# A minibinder for a CheC-like domain

The starting design is a helical minibinder of 75 residues, modelled against a CheC-like protein domain-containing protein from Betaproteobacteria.

Target: MQLTPAQHDALSEIANIGASRSAKQLSMLLDDEIHLSVPEVAIVSVAELPGAIGVAVTDDVACVYQDMSGCLTGKARLIFHTHESRMLVQMLVGSVHVLSGISMQIYEHEAMKELGNIIISVCISTMTDMLGKETRLAIPMYCEGVFEEIIEEDSGNAGVLVMKTALTAGRRGISGALIVTLSLPDIIDLLKSLDNFLAGCADQQETK

Starting design: MTNREIVEELYERYKDVNPPKLLFFLLVLVAAGYSKEEIIRILDEVSEEDRDKIIERYRREKGDSFLGLLRILED

Co-folded model of the target and the binder:
């Protein structure tokens, strides 16, 4: 299933709003200027996912995930290569907060869950609010592992919404991807909702 | 005793119970103003499941988070 140019532009605008809101919330939390790049968006098959996000199936990744329920049912995942997630955690935690005798792995677990919860919740709620698709997110979970094993349960008749972005603070950029695995019927429903959104925007602009 | 010293000591003492949530839980209790002795009593009496409930209640009431709570370690 591929996006039309109009659908792609609408999804890109929605994703950019979500990214901007996420960056604002992160900046307030960290008392620092955090930016998220304009997301690159696509809808791909699970087989196409490695190429779309630049993650080989054998790569080690860090993943924050939340199950979705309601109008859209599926799983949202925020994915970073493990080496980039380590740098990201160091940036988020800050050296002055590292306690003696406590492994950085403990910090990684909590810091990544918080980061993922903010980005996933804000991006998903932005999309679902704008498209009128009431959707709930479960508690965030964190794992590390080989990418193939992490997406193994997503095999089959499913589509993946991809929002690829980079998080920057100062001069350092760390690339990540928000992926949302949905059933094919839910993908079709999402595309219909995008078309309805586009029709609503055109009507409002013509009225003024 | 500093917040950092309290957290480091109590983490070492209790780390075998539930290490990932233990740090967050300690930060929550210190931020709430409990003394070291009160925290020890809570850690000895409160189940792992109840720790999660306390953390979630704190998030709802204060709006603070793990990354935000780390600031209490700054003197």
């Amino acid at each position: 299933m591929q996006l039309t140019p109009a659908q792609h532009d609408a999804l890109s605008e929605i994703a950019n709003i979500g990214a901007s809101r996420s960056a604002k919330q992160l900046s307030m939390l960290l008392d620092d200027e955090i930016h998220l790049s304009v997301p690159e968006v696509a809808i791909v098959s699970v087989a196409e996912l490695p190429g779309a996000i630049g993650v080989a199936v054998t790569d080690d990744v860090a993943c924050v995930y939340q199950d979705m329920s309601g109008c859209l049912t599926g799983k949202a995942r925020l994915i970073f290569h493990t080496h980039e997630s380590r740098m990201l955690v160091q940036m988020l935690v800050g050296s002055v907060h590292v306690l003696s005798g406590i492994s950085m792995q403990i910090y990684e677990h909590e810091a990544m869950k918080e980061l993922g919860n903010i980005i996933i919740s804000v991006c998903i709620s932005t999309m679902t609010d704008m498209l009128g698709k009431e959707t709930r997110l479960a508690i965030p979970m964190y794992c590390e592992g080989v990418f193939e094993e992490i997406i193994e349960e997503d095999s089959g008749n499913a589509g993946v919404l991809v929002m690829k972005t980079a998080l920057t603070a100062g001069r350092r950029g760390i690339s990540g991807a928000l992926i949302v695995t949905l059933s094919l019927p839910d993908i079709i429903d999402l595309l219909k909702s995008l078309d309805n959104f586009l029709a609503g925007c055109a009507d409002q602009q013509e009225t003024k | 005793m500093t917040n950092r010293e309290i957290v480091e000591e109590l983490y070492e003492r209790y780390k075998d119970v539930n290490p990932p949530k233990l740090l967050f839980f300690l930060l929550v209790l210190v931020a709430a103003g409990y003394s070291k002795e009160e925290i020890i009593r809570i850690l000895d009496e409160v189940s792992e499941e109840d720790r999660d409930k306390i953390i979630e209640r704190y998030r709802r009431e204060k709006g603070d988070s793990f990354l935000g709570l780390l600031r209490i370690l700054e003197d």

The binder's helix 1 follows a target loop running from V98 to I102, while helix 2 meets the target helix carrying I106 and Y107. Helix 5 lies across a largely nonpolar patch flanked by the target's H97 and E114. All structures here are predictions, and every binding outcome is inferred from them, with nothing measured.

Each trial makes one or more swaps in the binder and is compared with the parent sequence, meaning the best design so far.

## Helix 5 and the nonpolar patch

Q: What does L67E, in helix 5, do?

A: Predicted binding is sharply reduced. The binder's L67 nestles among the target's L29, L30, L92, V93 and A111, and its backbone hydrogen-bonds to target E114. With glutamate, the complex cannot be placed reliably. Burying a charge among greasy side chains, beside another acid, is probably too costly.

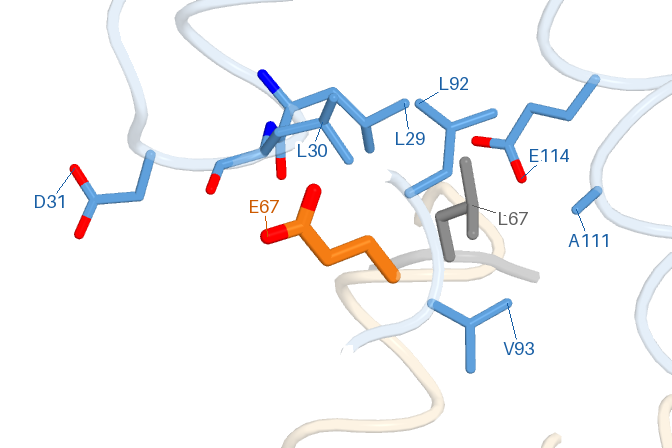
L67E laid onto the earlier pose near target L29, L30, L92 and E114, with the old side chain gray, the new one orange and target residues blue. These views use one predicted model apiece and draw its polar contacts as dashes; the text counts only contacts that most of the models share.

Q: How does R71L fare, a turn further along?

A: It underperforms in silico. Arginine grazes the target's L29, L30, D31 and H97, whereas leucine only brushes H97. Such faint contacts explain little, though a positive charge near target D31 may be useful.

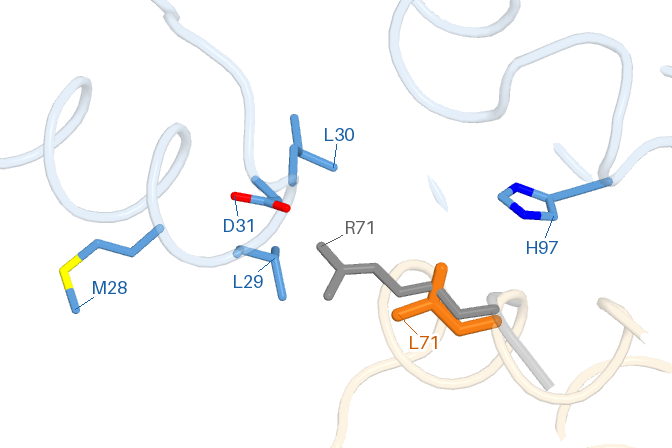
R71L beside target L29, L30, D31 and H97.

## Helices 1 and 2 along the target loop

Q: What happens with R4L, in helix 1?

A: The swap is predicted to be very harmful. R4 hydrogen-bonds to the backbone of target V96 and V98 and rests against L99. Leucine's side chain cannot donate those bonds, which may be why no dependable binding arrangement emerges.

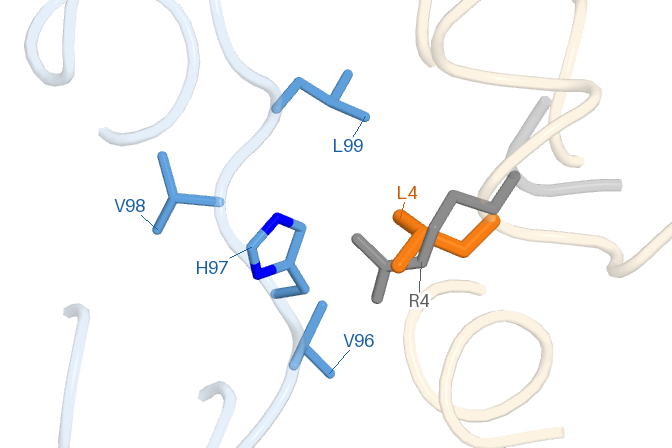
R4L with target V96, H97, V98 and L99.

Q: And L23M, in helix 2?

A: It underperforms badly in silico. L23 fits against the target's I102, I106 and Y107, but with methionine the binder's position becomes uncertain. Both residues are nonpolar, so shape or methionine's greater flexibility may be responsible.

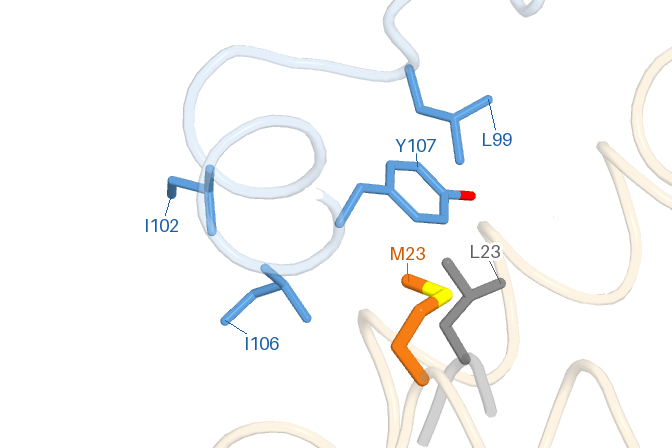
L23M facing target L99, I102, I106 and Y107.

Q: What follows from E8V, back in helix 1?

A: Predicted binding is greatly reduced. E8 lies against target L99 and S100 and hydrogen-bonds to the S100 backbone. The valine variant has no trustworthy docking. Valine lacks both the reach and the polar tip, and it is less comfortable in a helix, so several causes are plausible.

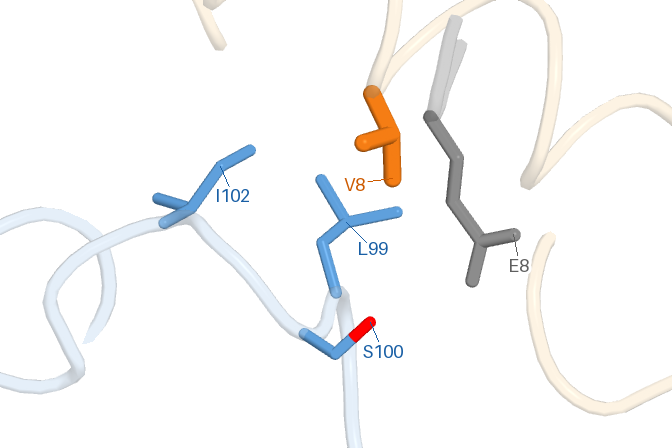
E8V next to target L99, S100 and I102.

## The surface around target E110 and E114

Q: What is the effect of S65G, in the loop before helix 5?

A: Predicted binding is improved, and this variant becomes the parent sequence. Serine hydrogen-bonds to target E114, while glycine hardly reaches it. Elsewhere, binder P19 gains contact with target I106, and binder L67 loses target L30. Glycine's backbone freedom may let the binder settle differently, which would make the serine's bond worth giving up.

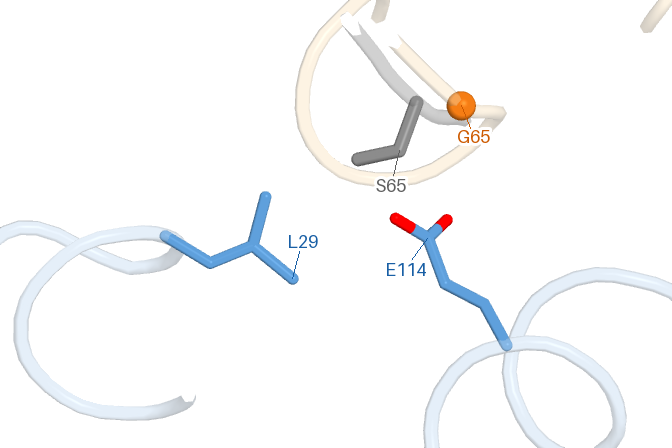
S65G with target L29 and E114.

Q: How do L23F and F24H in helix 2 perform together with D75N at the C-terminus?

A: The trio outperforms the parent sequence in silico, and all three swaps carry forward. F23 keeps leucine's target partners, I102, I106 and Y107, and adds L99. A broad, rigid ring may fill this site in a way methionine cannot. H24 still lies against target E110 and now hydrogen-bonds to it, while position 75 has no lasting target contact in either form.

Meanwhile, binder E8 lets go of target S100, and binder P19 leaves target I106. This trial alone cannot divide the credit among the swaps.

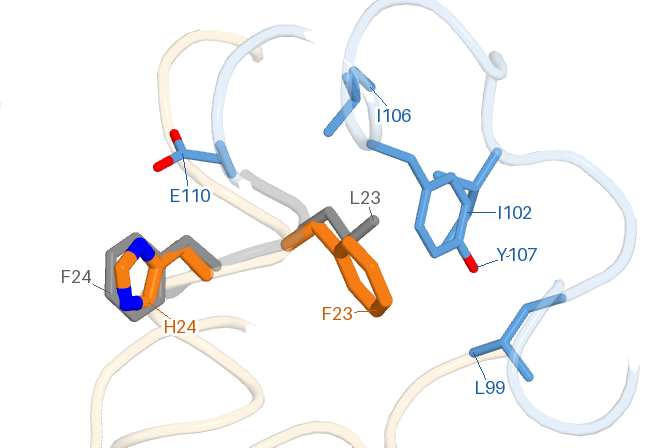
L23F and F24H against target L99, I102, I106, Y107 and E110.

Q: What about combining R4V in helix 1 with F66I and R71M in helix 5?

A: Predicted binding is heavily reduced. V4 loses arginine's hydrogen bond to the target V96 backbone and its contact with L99. I66 retains phenylalanine's target partners, Y107, E110, A111 and E114. In this parent sequence R71 hydrogen-bonds to the backbone of target L29 and L30, whereas M71 simply leans on L30 and V96.

Other contacts shift too, and binder H24 loses its bond to target E110. Removing the arginines fits the earlier trials at those positions, but no single swap can be blamed.

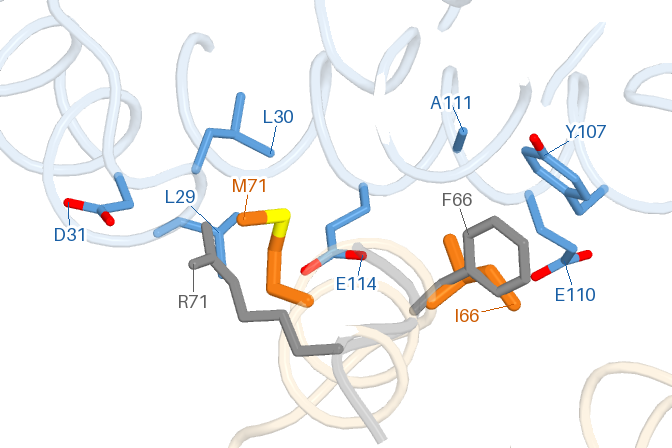
F66I and R71M near target L29, L30, Y107, E110 and E114.

## Around target H97, L99 and I102

Q: What does E74A do at the end of helix 5?

A: It is predicted to be strongly harmful. E74 lies against target H97 and hydrogen-bonds to it, while alanine scarcely reaches that ring. Binder L70 picks up target Y107, apparently without making up for the missing polar anchor.

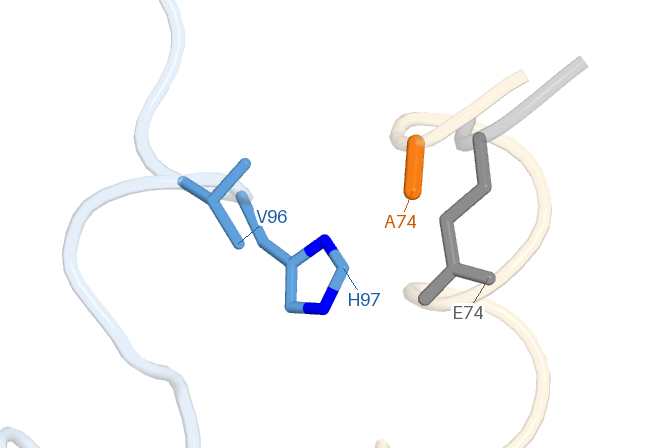
E74A beside target V96 and H97.

Q: How does Y11F, in helix 1, turn out?

A: The swap is predicted to be helpful and joins the parent sequence. Either ring contacts target I102 and I106, so removing the hydroxyl may simply suit these nonpolar neighbours. Binder E8 also regains its contact and backbone hydrogen bond with target S100, and binder P19 returns to target I106.

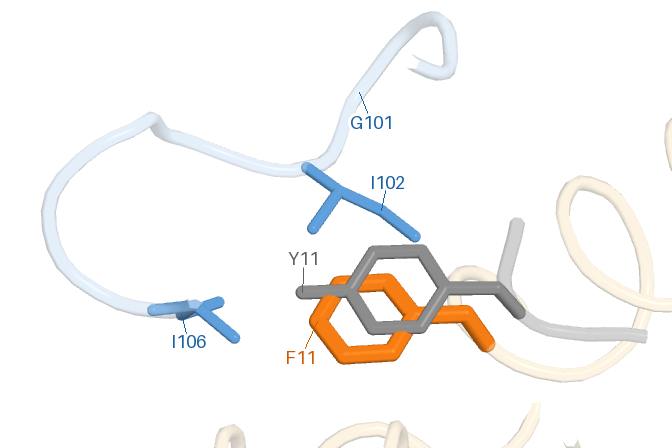
Y11F with target G101, I102 and I106.

Q: What comes of L73G, in helix 5?

A: This variant underperforms by a wide margin in silico. L73 sits against target L99, and with glycine the model finds no convincing placement. Glycine removes the nonpolar contact and tends to loosen helices, and either effect could matter.

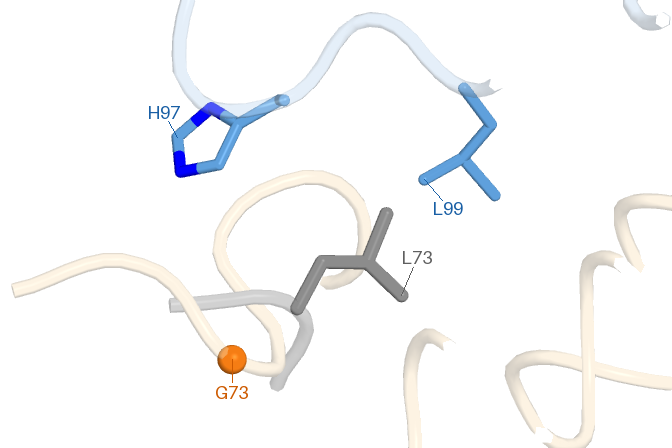
L73G laid onto the earlier pose, near target H97 and L99.

Q: What if F11Y in helix 1 comes with A32E in helix 2 and I72V in helix 5?

A: Predicted binding is reduced. Y11 keeps target I102 but loses I106, and binder E8 no longer rests against target S100, though its hydrogen bond remains. Positions 32 and 72 make no consistent target contact before or after. The result agrees with the earlier preference for F11, although the other swaps could act through the binder's fold.

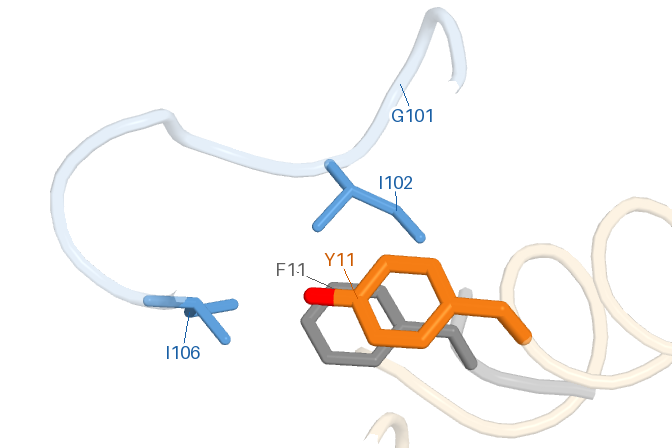
F11Y near target G101, I102 and I106.

Q: How does L73M fare in helix 5?

A: Predicted binding is steeply reduced. Methionine gives up leucine's contact with target L99 and only skims V96 and S100. Binder L70 gains target Y107, but binder R4 loses its bonds to the target V96 and V98 backbone, and binder P19 slips off target I106. Together with the glycine result, this suggests that leucine's particular shape helps seat the binder against the target loop.

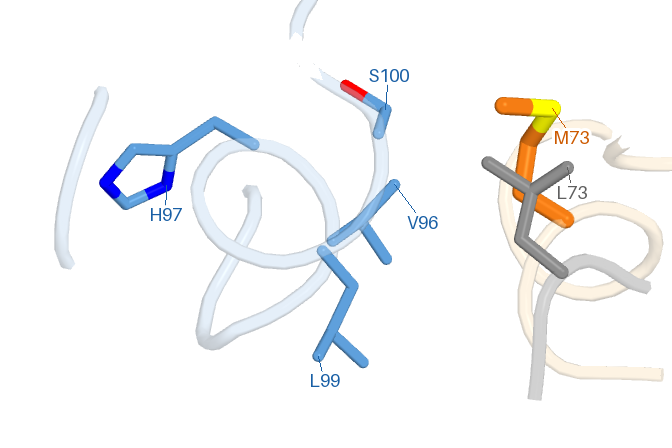
L73M among target V96, H97, L99 and S100.

## Across helices 1, 2 and 5

Q: What is the outcome of H24F, in helix 2?

A: It is predicted to be highly harmful. Histidine hydrogen-bonds to target E110, which phenylalanine only grazes. Binder P20 loses target H109 and E110, and binder V7 loses target L99, despite a new salt bridge from binder R59 to target E110. This single swap shows that H24 matters in the current parent sequence, probably because a polar ring suits the acid opposite it.

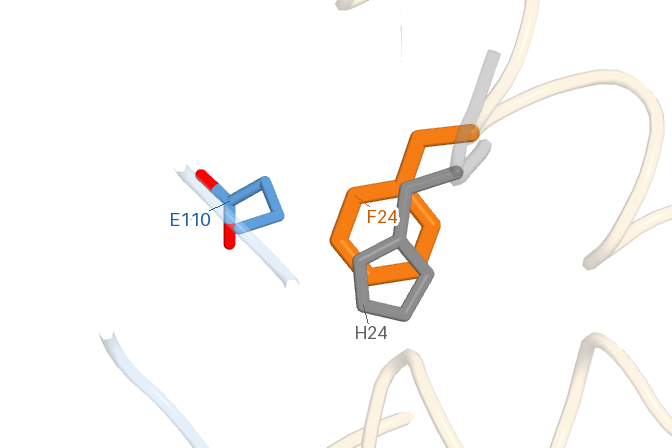
H24F opposite target E110.

Q: What happens when V7I and F11Y in helix 1 accompany L73Y in helix 5?

A: The combination severely underperforms in silico. In the parent sequence, V7 and L73 both touch target L99, while F11 covers target I102 and I106. The variant yields no reliable arrangement. Larger side chains may crowd L99, and Y11 is already disfavored, but these effects cannot be separated.

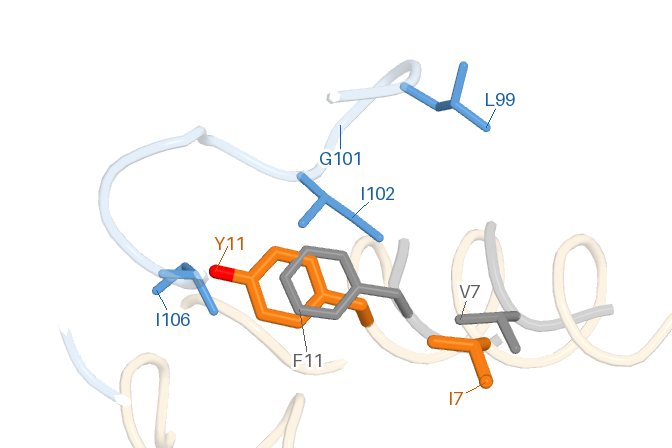
F11Y and V7I along target L99, G101, I102 and I106.

Q: What do E8V in helix 1 and L70D and E74D in helix 5 do together?

A: Predicted binding is drastically reduced. In the parent sequence, E8 hydrogen-bonds to the target S100 backbone, L70 contacts target V93 and H97, and E74 hydrogen-bonds to H97. After the swaps, the docking is unresolved. D70 would put a charge beside a valine, and D74 may be too short for its partner. However, E8V alone is very harmful in an earlier trial, so the aspartates' share is unknown.

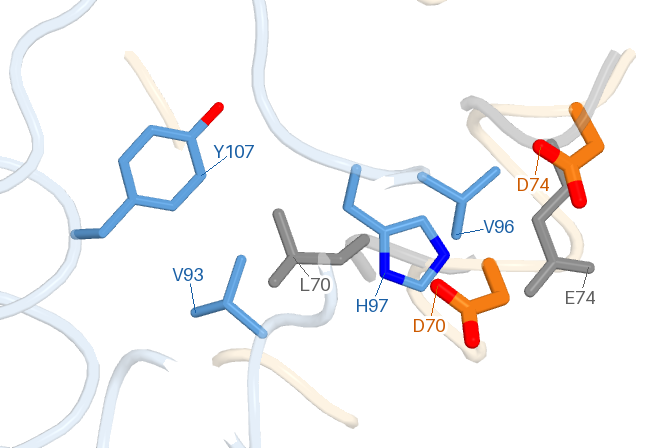
L70D and E74D laid onto the earlier pose, near target V93, V96, H97 and Y107.

## The assembled interface

The best design overall carries Y11F, L23F, F24H, S65G and D75N. Its predicted binding is greatly improved over the start, and its interface is modelled with confidence.

Final design: MTNREIVEELFERYKDVNPPKLFHFLLVLVAAGYSKEEIIRILDEVSEEDRDKIIERYRREKGDGFLGLLRILEN

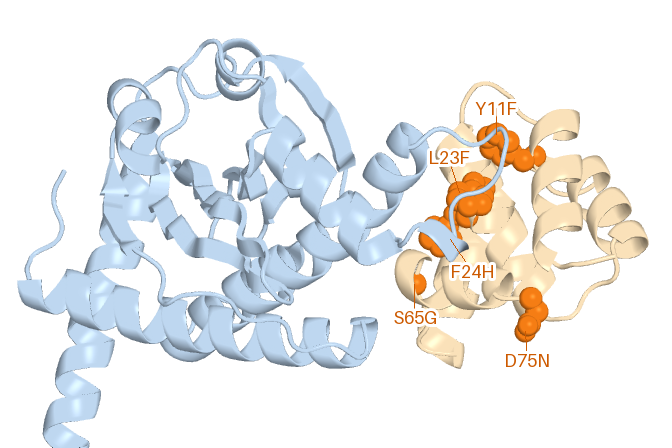
The whole final complex, with the target pale blue, the binder pale orange and side chains that differ from the start as orange spheres.

## What this target wants

The predictions favor well-fitted nonpolar side chains at the centre. Binder F11 and F23 cover target I102 and I106, L67 occupies the patch around target L30, L92 and A111, and L73 meets target L99. Binder V7, F66 and L70 add nonpolar contacts, though none is swapped alone.

Around that centre, the predictions favor polar side chains with enough reach. Binder R4 and E8 bond to the backbone along target V96 to S100, H24 pairs with target E110, and E74 pairs with target H97. Glycine is preferred to serine at binder position 65, and arginine to leucine at 71.

They disfavor an acid at binder position 67, a hydroxyl on the ring at 11, methionine at 23 or 73, glycine at 73, and nonpolar replacements for R4, E8, H24 or E74.